A three-helix minibinder against a DUF2017 protein

A tryptophan sits on one helix of the DUF2017 domain-containing protein from Crossiella, among acidic side chains and beside a stretch rich in leucine. This surface is the site for a 67-residue minibinder. The structures and effects described here come from a predictive model, not from measurement, and real binding may differ.

Target sequence: MIRWARAGTRFAGHGQPHRIRWLRARLGELAQLIDWRTAQYSTGYPLGALLGMPLPPELPSEPVLGTLLRAALLDRDDPAEIQLWWEPDFLAELRAGITTTLDTLDESTGLISLPADPASVRGWSSVLLHLRIAYTATWAPELLTTGELPDAPADRQLTYQHAAWLWDAVNTLHAFAVN

Starting binder: PSFKAYLKKVLNKDQLKKFAHLLFDYNKKIISGEATIDDFLKAFNDFFIEEQGITSDEFLEKFEKAQ

Computed backbone of the complex, before any changes:
């Protein structure tokens, strides 16, 4: 569990170094997935090049991206609207948030430092919650179904603990920031 | 501001959806060889006449002046 304190205009967190190292590695993997998708926005599409509007290809069957986009766009079912207007902005915001969140983390000490303003707290929390969705879509997709959590198999106990840790990290920060 | 940002500013939600379908439908047709870029440019002009009451050339002129 991360212990939080105020240090002037910043919140200082102290977690276990191995948890912070794990978090940094998973954020890096998510950033690479986003970079892979946004690289497909190339001007190689004929009309994208014509209009100066790089067009995303059709929404991939890749399950992590599909799950992230559905979670972000709950009321939208029009693939063309999602691909042209929503996905690029969502992925750009998440990608920038990952960079900002990585900059808050020191894996050698387990120290975390972020600005104390509400927008920074929401941004940090949003990144971790999206990471939890991506992580569970990859390693424990049964956790994405609501209401009925299976017992963790012996070979996936750490996976479930990591998903729970991400949720606890967000809740602990919000509980601290409210007070 | 980009052309994409300008479209988001001046088109309503229904028009944005129609524009997205226009683009992706013709992009597929051009890739498959069922349509040409000239076919798209005609449909692009028809879209602006129907949805904005002006030609695509007039719309692009307004975009340039808004820069």

The binder's first helix lies against target M53 and that tryptophan, W85. Its second runs from W85 past L84 and A80 to P46, and its third meets L47, L50 and L51. Every substitution is in the binder. Each candidate is built on and compared with the reference, the best design so far.

The first candidate is K4G/L16F. K4 rests on target M53 and W85 and hydrogen-bonds to the L84 backbone, while L16 lies against W85 and bonds to it through its own backbone. The pair comes out behind in the prediction. Glycine only grazes the target, and F16 still touches W85, but both hydrogen bonds vanish, a plausible cause of the loss.

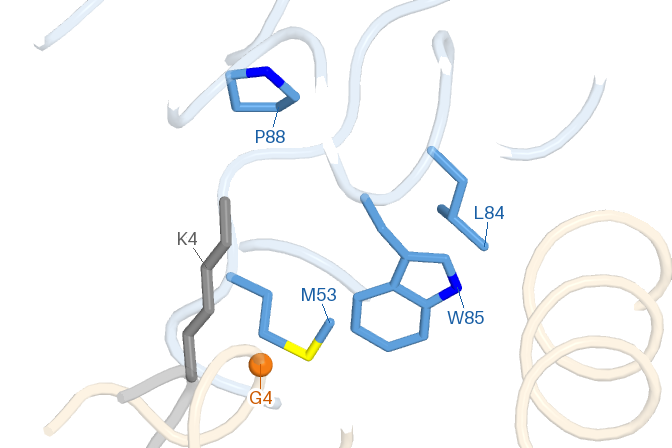
K4G beside target M53, L84, W85 and P88, with the old side chain in gray, the new in orange and the target in blue. Only one of the repeated predictions is pictured each time, with dashes for its possible hydrogen bonds; the text follows the consensus of the predictions, so the two can differ.

F40L alters a ring on the third helix that covers target L47 and L50. It underperforms in silico. Leucine reaches only L47, and binder N27 loses its hydrogen bond to that residue's backbone. The smaller side chain probably underfills the patch.

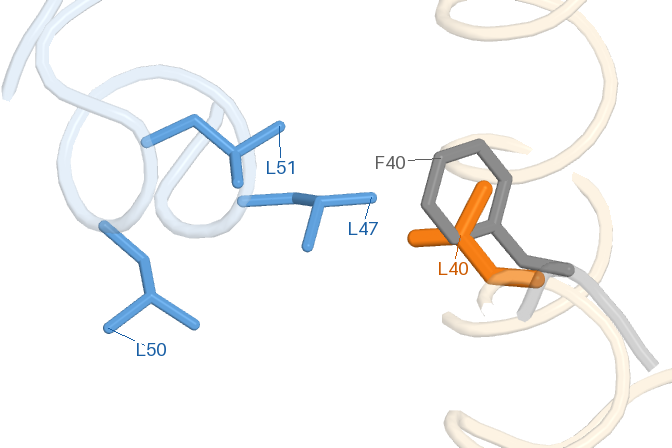
F40L with target L47, L50 and L51.

F40Y adds a hydroxyl to the same ring. This candidate is less likely to bind, by the model. Tyrosine also misses target L50, and binder L23 leaves target L51, suggesting that a polar tip fits poorly among these leucines.

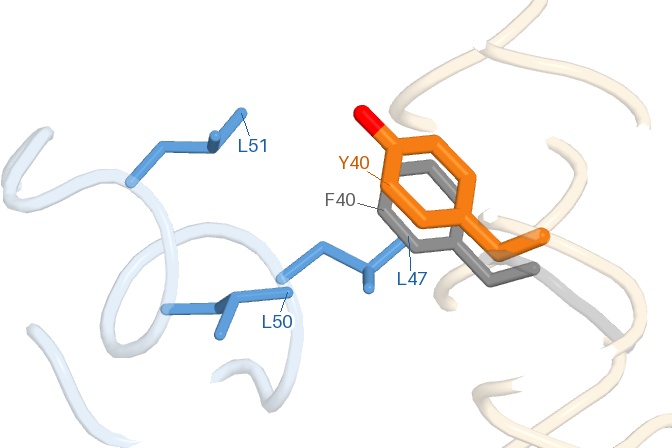
F40Y with target L47, L50 and L51.

L16Y/F40L changes both the leucine against target W85 and the ring over L47 and L50. The predicted loss is large. The model cannot place this binder reliably, so there are no contacts to interpret. Since F40L alone costs less, the tyrosine probably adds to the damage.

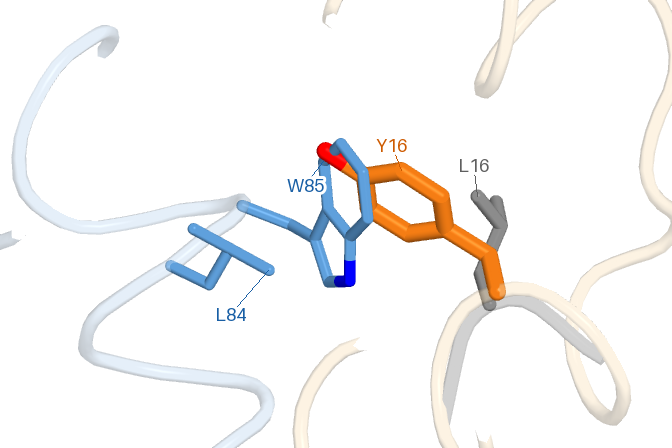
L16Y, overlaid on the earlier design's pose, with target L84 and W85.

F24L replaces a ring on the second helix that spans target L55, A80, Q83 and L84. It comes out ahead in the prediction and becomes the reference. Leucine keeps only A80 and Q83, so the contacts do not explain the gain.

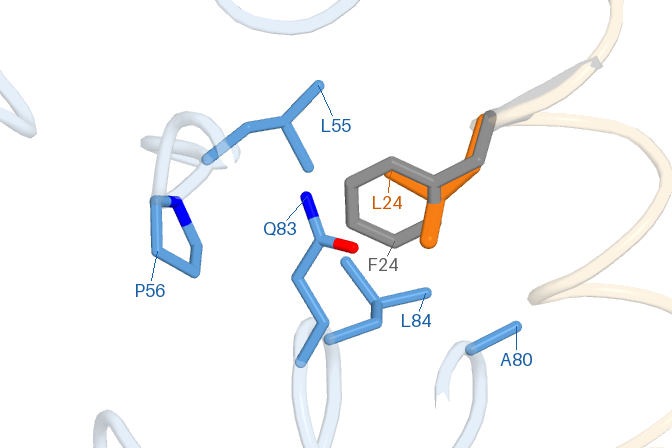
F24L with target L55, P56, A80, Q83 and L84.

L16K/S32D combines a change against target W85 with one at a serine that has no regular partner on the target. The pair outperforms in silico and is carried forward. K16 preserves the backbone hydrogen bond and the packing on W85, while D32 stays clear. Lysine can lay its hydrocarbon stem on a ring and leave its charge in water, though either substitution could be responsible.

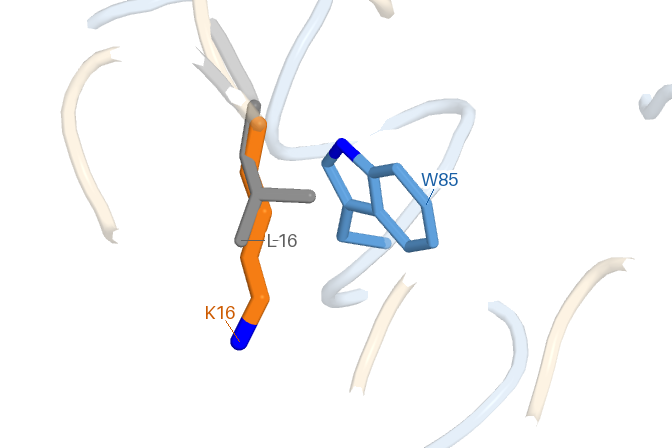
L16K with target W85.

K16Y/L41I exchanges that lysine on target W85 and a leucine that just brushes L50. By the model, binding becomes much less likely. Y16 retains both interactions with W85 and I41 loses its faint contact, which hardly accounts for so large a drop. Tyrosine at 16 has now appeared in two steep losses, though never alone.

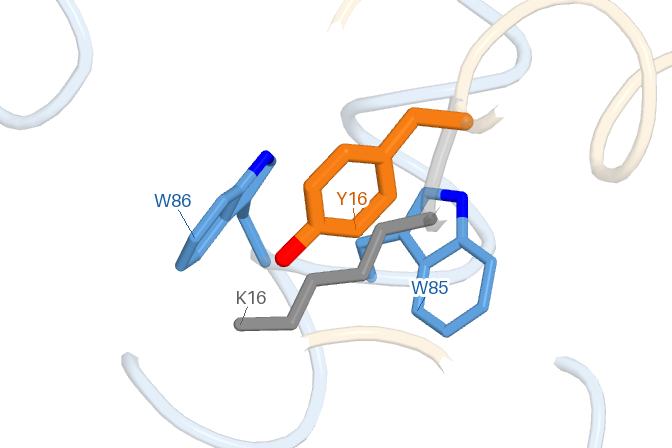
K16Y with target W85 and W86.

L7F/F40W enlarges two side chains, L7 on target M53 and W85, and F40 on L47 and L50. The result is a predicted loss. F7 gives up M53 and W40 gives up L50, so the extra bulk may disturb a close fit. Leucine, tyrosine and tryptophan at 40 all miss the L50 contact that phenylalanine makes.

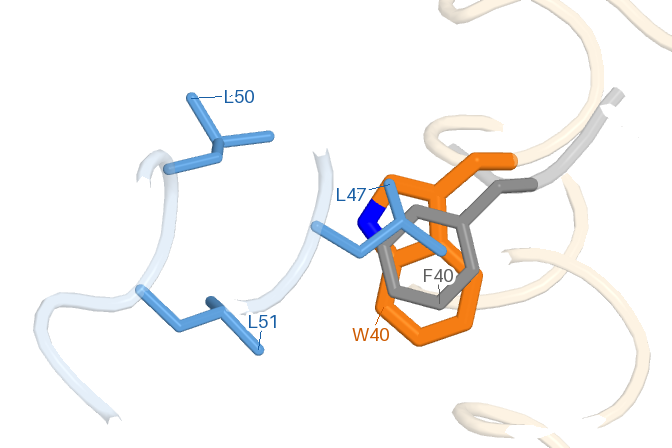
F40W with target L47, L50 and L51.

In L24R/F44M, the outgoing leucine touches target A80 and Q83, and the outgoing phenylalanine sits on L51. Together the substitutions are predicted to be harmful. Arginine keeps only A80, and methionine scarcely reaches L51. Weaker nonpolar packing at 44 is one possible cause, but the arginine may also contribute.

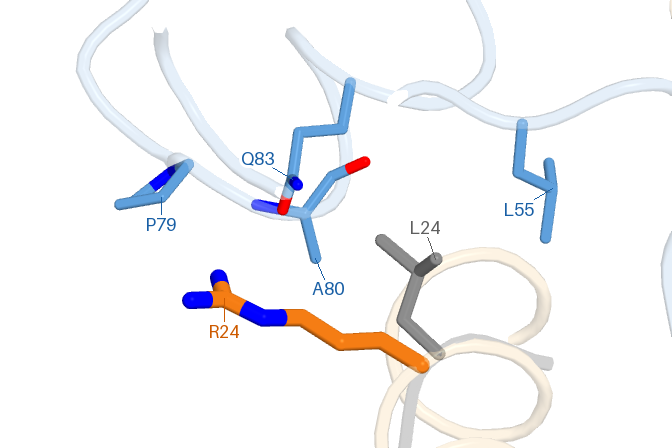
L24R with target L55, P79, A80 and Q83.

K4H/K16E replaces the two lysines flanking target W85, of which K4 also meets M53 and the L84 backbone. The candidate underperforms in silico. Both new residues keep these contacts, although binder K17 leaves target E81 and binder K13 comes near the like-charged target R76. Charge may matter here, since two positive groups are removed and a negative one added at an acidic site.

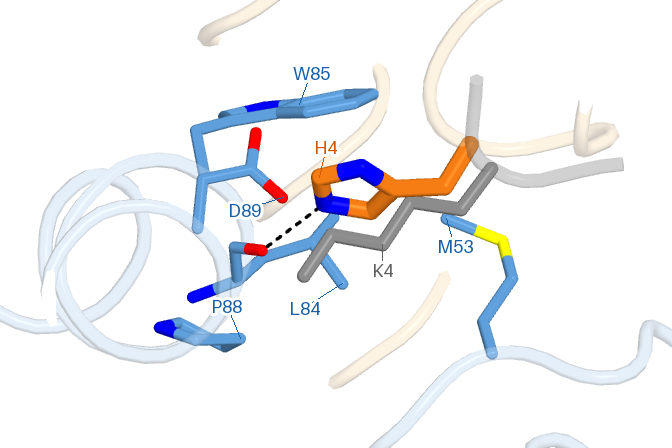
K4H with target M53, L84, W85, P88 and D89.

L24F/T55S restores the ring in place of the leucine on target A80 and Q83, and alters a binder loop threonine that makes no lasting contact. The prediction is essentially unchanged, and the reference stays. F24 adds target Y45, L55 and L84, while S55 remains off the interface. Broader contact brings no evident benefit, and leucine's earlier advantage may depend on its surroundings.

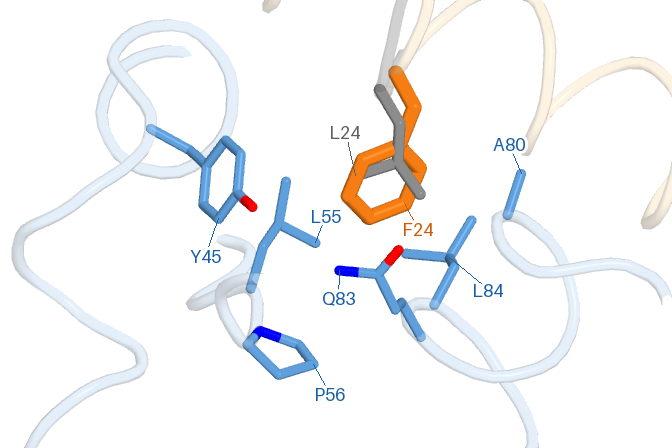
L24F with target Y45, L55, P56, A80, Q83 and L84.

L24H/I30V changes the same leucine on target A80 and Q83, and shortens an isoleucine on P46 and L47. This candidate is more likely to bind, by the model, and takes over as the reference. H24 touches only A80, and V30 keeps both partners. Binder K4 now packs against target L84, and binder A20 against E81, hinting at a small shift in seating.

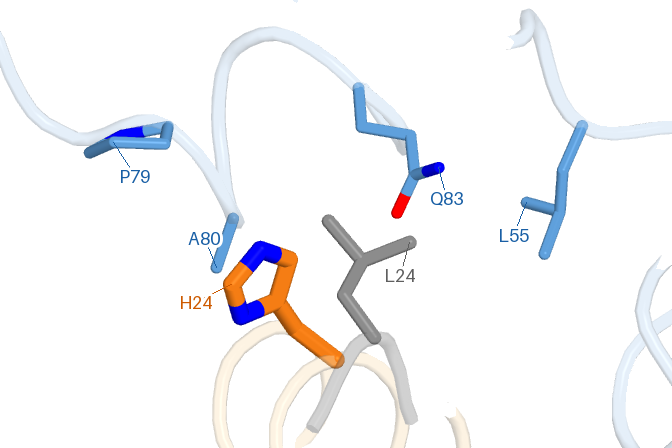
L24H with target L55, P79, A80 and Q83.

H24L returns that histidine on target A80 to leucine while keeping V30. It falls behind in the prediction. Leucine adds L55 and Q83, but the newly gained contacts of K4 and A20 disappear. This isolates a preference for histidine over leucine, perhaps owing to how the helix settles rather than how much residue 24 touches.

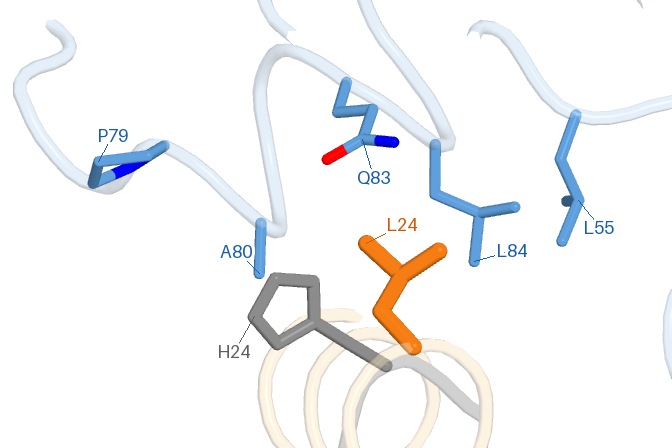
H24L with target L55, P79, A80, Q83 and L84.

K13D reverses the charge of a residue with no consistent target contact. It is predicted to be helpful and joins the reference. D13 has no partner either, and binder F19 and H21 lose packing on target M53 and D78, respectively. The contacts offer no explanation, though aspartate near the start of a helix often stabilizes it.

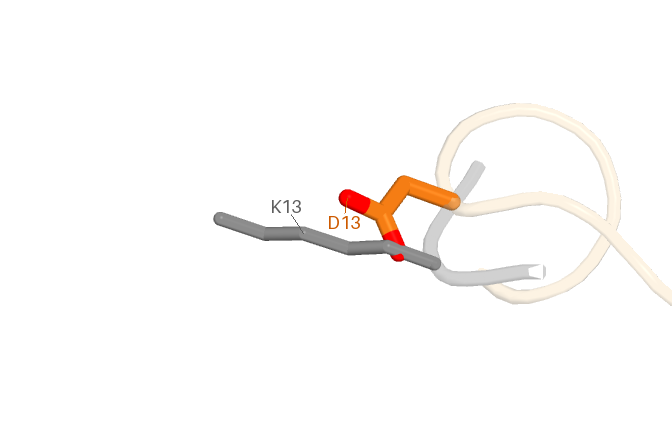
K13D, with no target residue near enough to be drawn.

A20V/I31A enlarges an alanine set against target A80, E81 and L84, and trims an isoleucine resting on P46. The candidate comes out far behind in the prediction. V20 additionally reaches W85, but binder H21 leaves target A80, and A31 no longer meets P46. Crowding by a branched side chain, the lost proline contact, or both could be responsible.

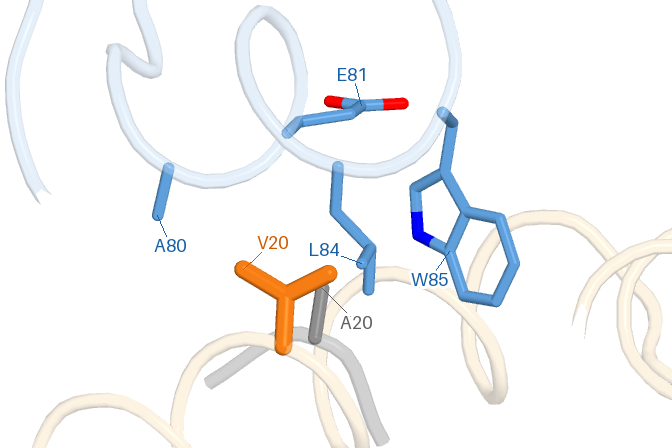
A20V with target A80, E81, L84 and W85.

F19M replaces a ring lying on target L84. The model predicts a loss. Methionine makes only glancing contact with L84, so a flexible chain appears to cover this leucine less well than a flat ring.

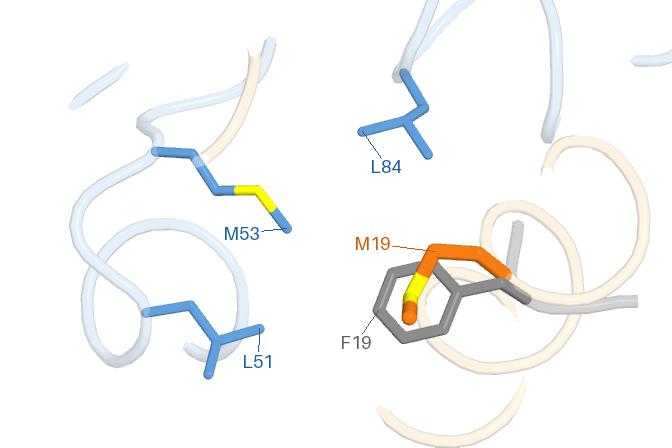
F19M with target L51, M53 and L84.

F3L/K4D changes a ring on target L51 and the lysine that packs on M53, L84 and W85 and bonds to the L84 backbone. The pair underperforms heavily in silico. L3 keeps L51 and adds M53. D4 touches M53 and P54, but loses W85 and the hydrogen bond, and brings its negative charge near target D89. That makes aspartate the likelier cause, although it is not tested alone.

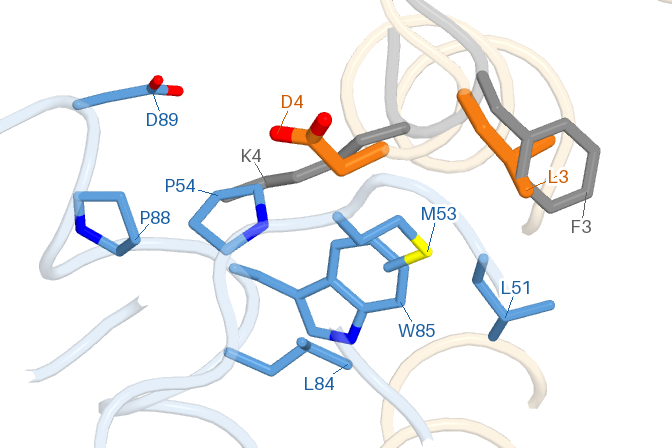
K4D and F3L with target L51, M53, P54, L84, W85, P88 and D89.

The best design overall carries K13D/L16K/F24H/I30V/S32D. It comes out far ahead of the start in the prediction, with a confidently modelled interface.

Final binder: PSFKAYLKKVLNDDQKKKFAHLLHDYNKKVIDGEATIDDFLKAFNDFFIEEQGITSDEFLEKFEKAQ

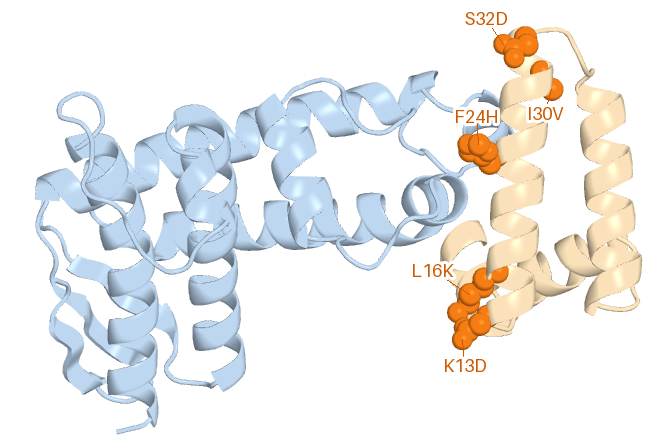
The final complex, with the target in pale blue, the binder in pale orange and the side chains that differ from the start as orange spheres.

Around target W85, the predictions favor long, positively charged side chains. Binder K4, K8 and K16 all lie against its ring, K4 bonds to the L84 backbone, and K8 forms a salt bridge with target D89. Candidates that put acids at 4 or 16, or aromatic rings at 16, fare worse, though always alongside another substitution.

On the target's leucines, the model favors phenylalanine: binder F19 on L84 and F40 on L47 and L50 are supported by single substitutions, and F3 and F44 on L51 by paired ones. Smaller, larger or more polar replacements at 40 are best avoided.

Along the second helix, the favored design keeps a small residue at 20, histidine at 24 beside target A80, and nonpolar side chains at 23, 30 and 31 against target Y45, P46 and L47. Binder H21, H24 and N27 supply hydrogen bonds to target D78, Y45 and L47, respectively. The predictions favor preserving this close fit over adding bulk merely to touch more of the target.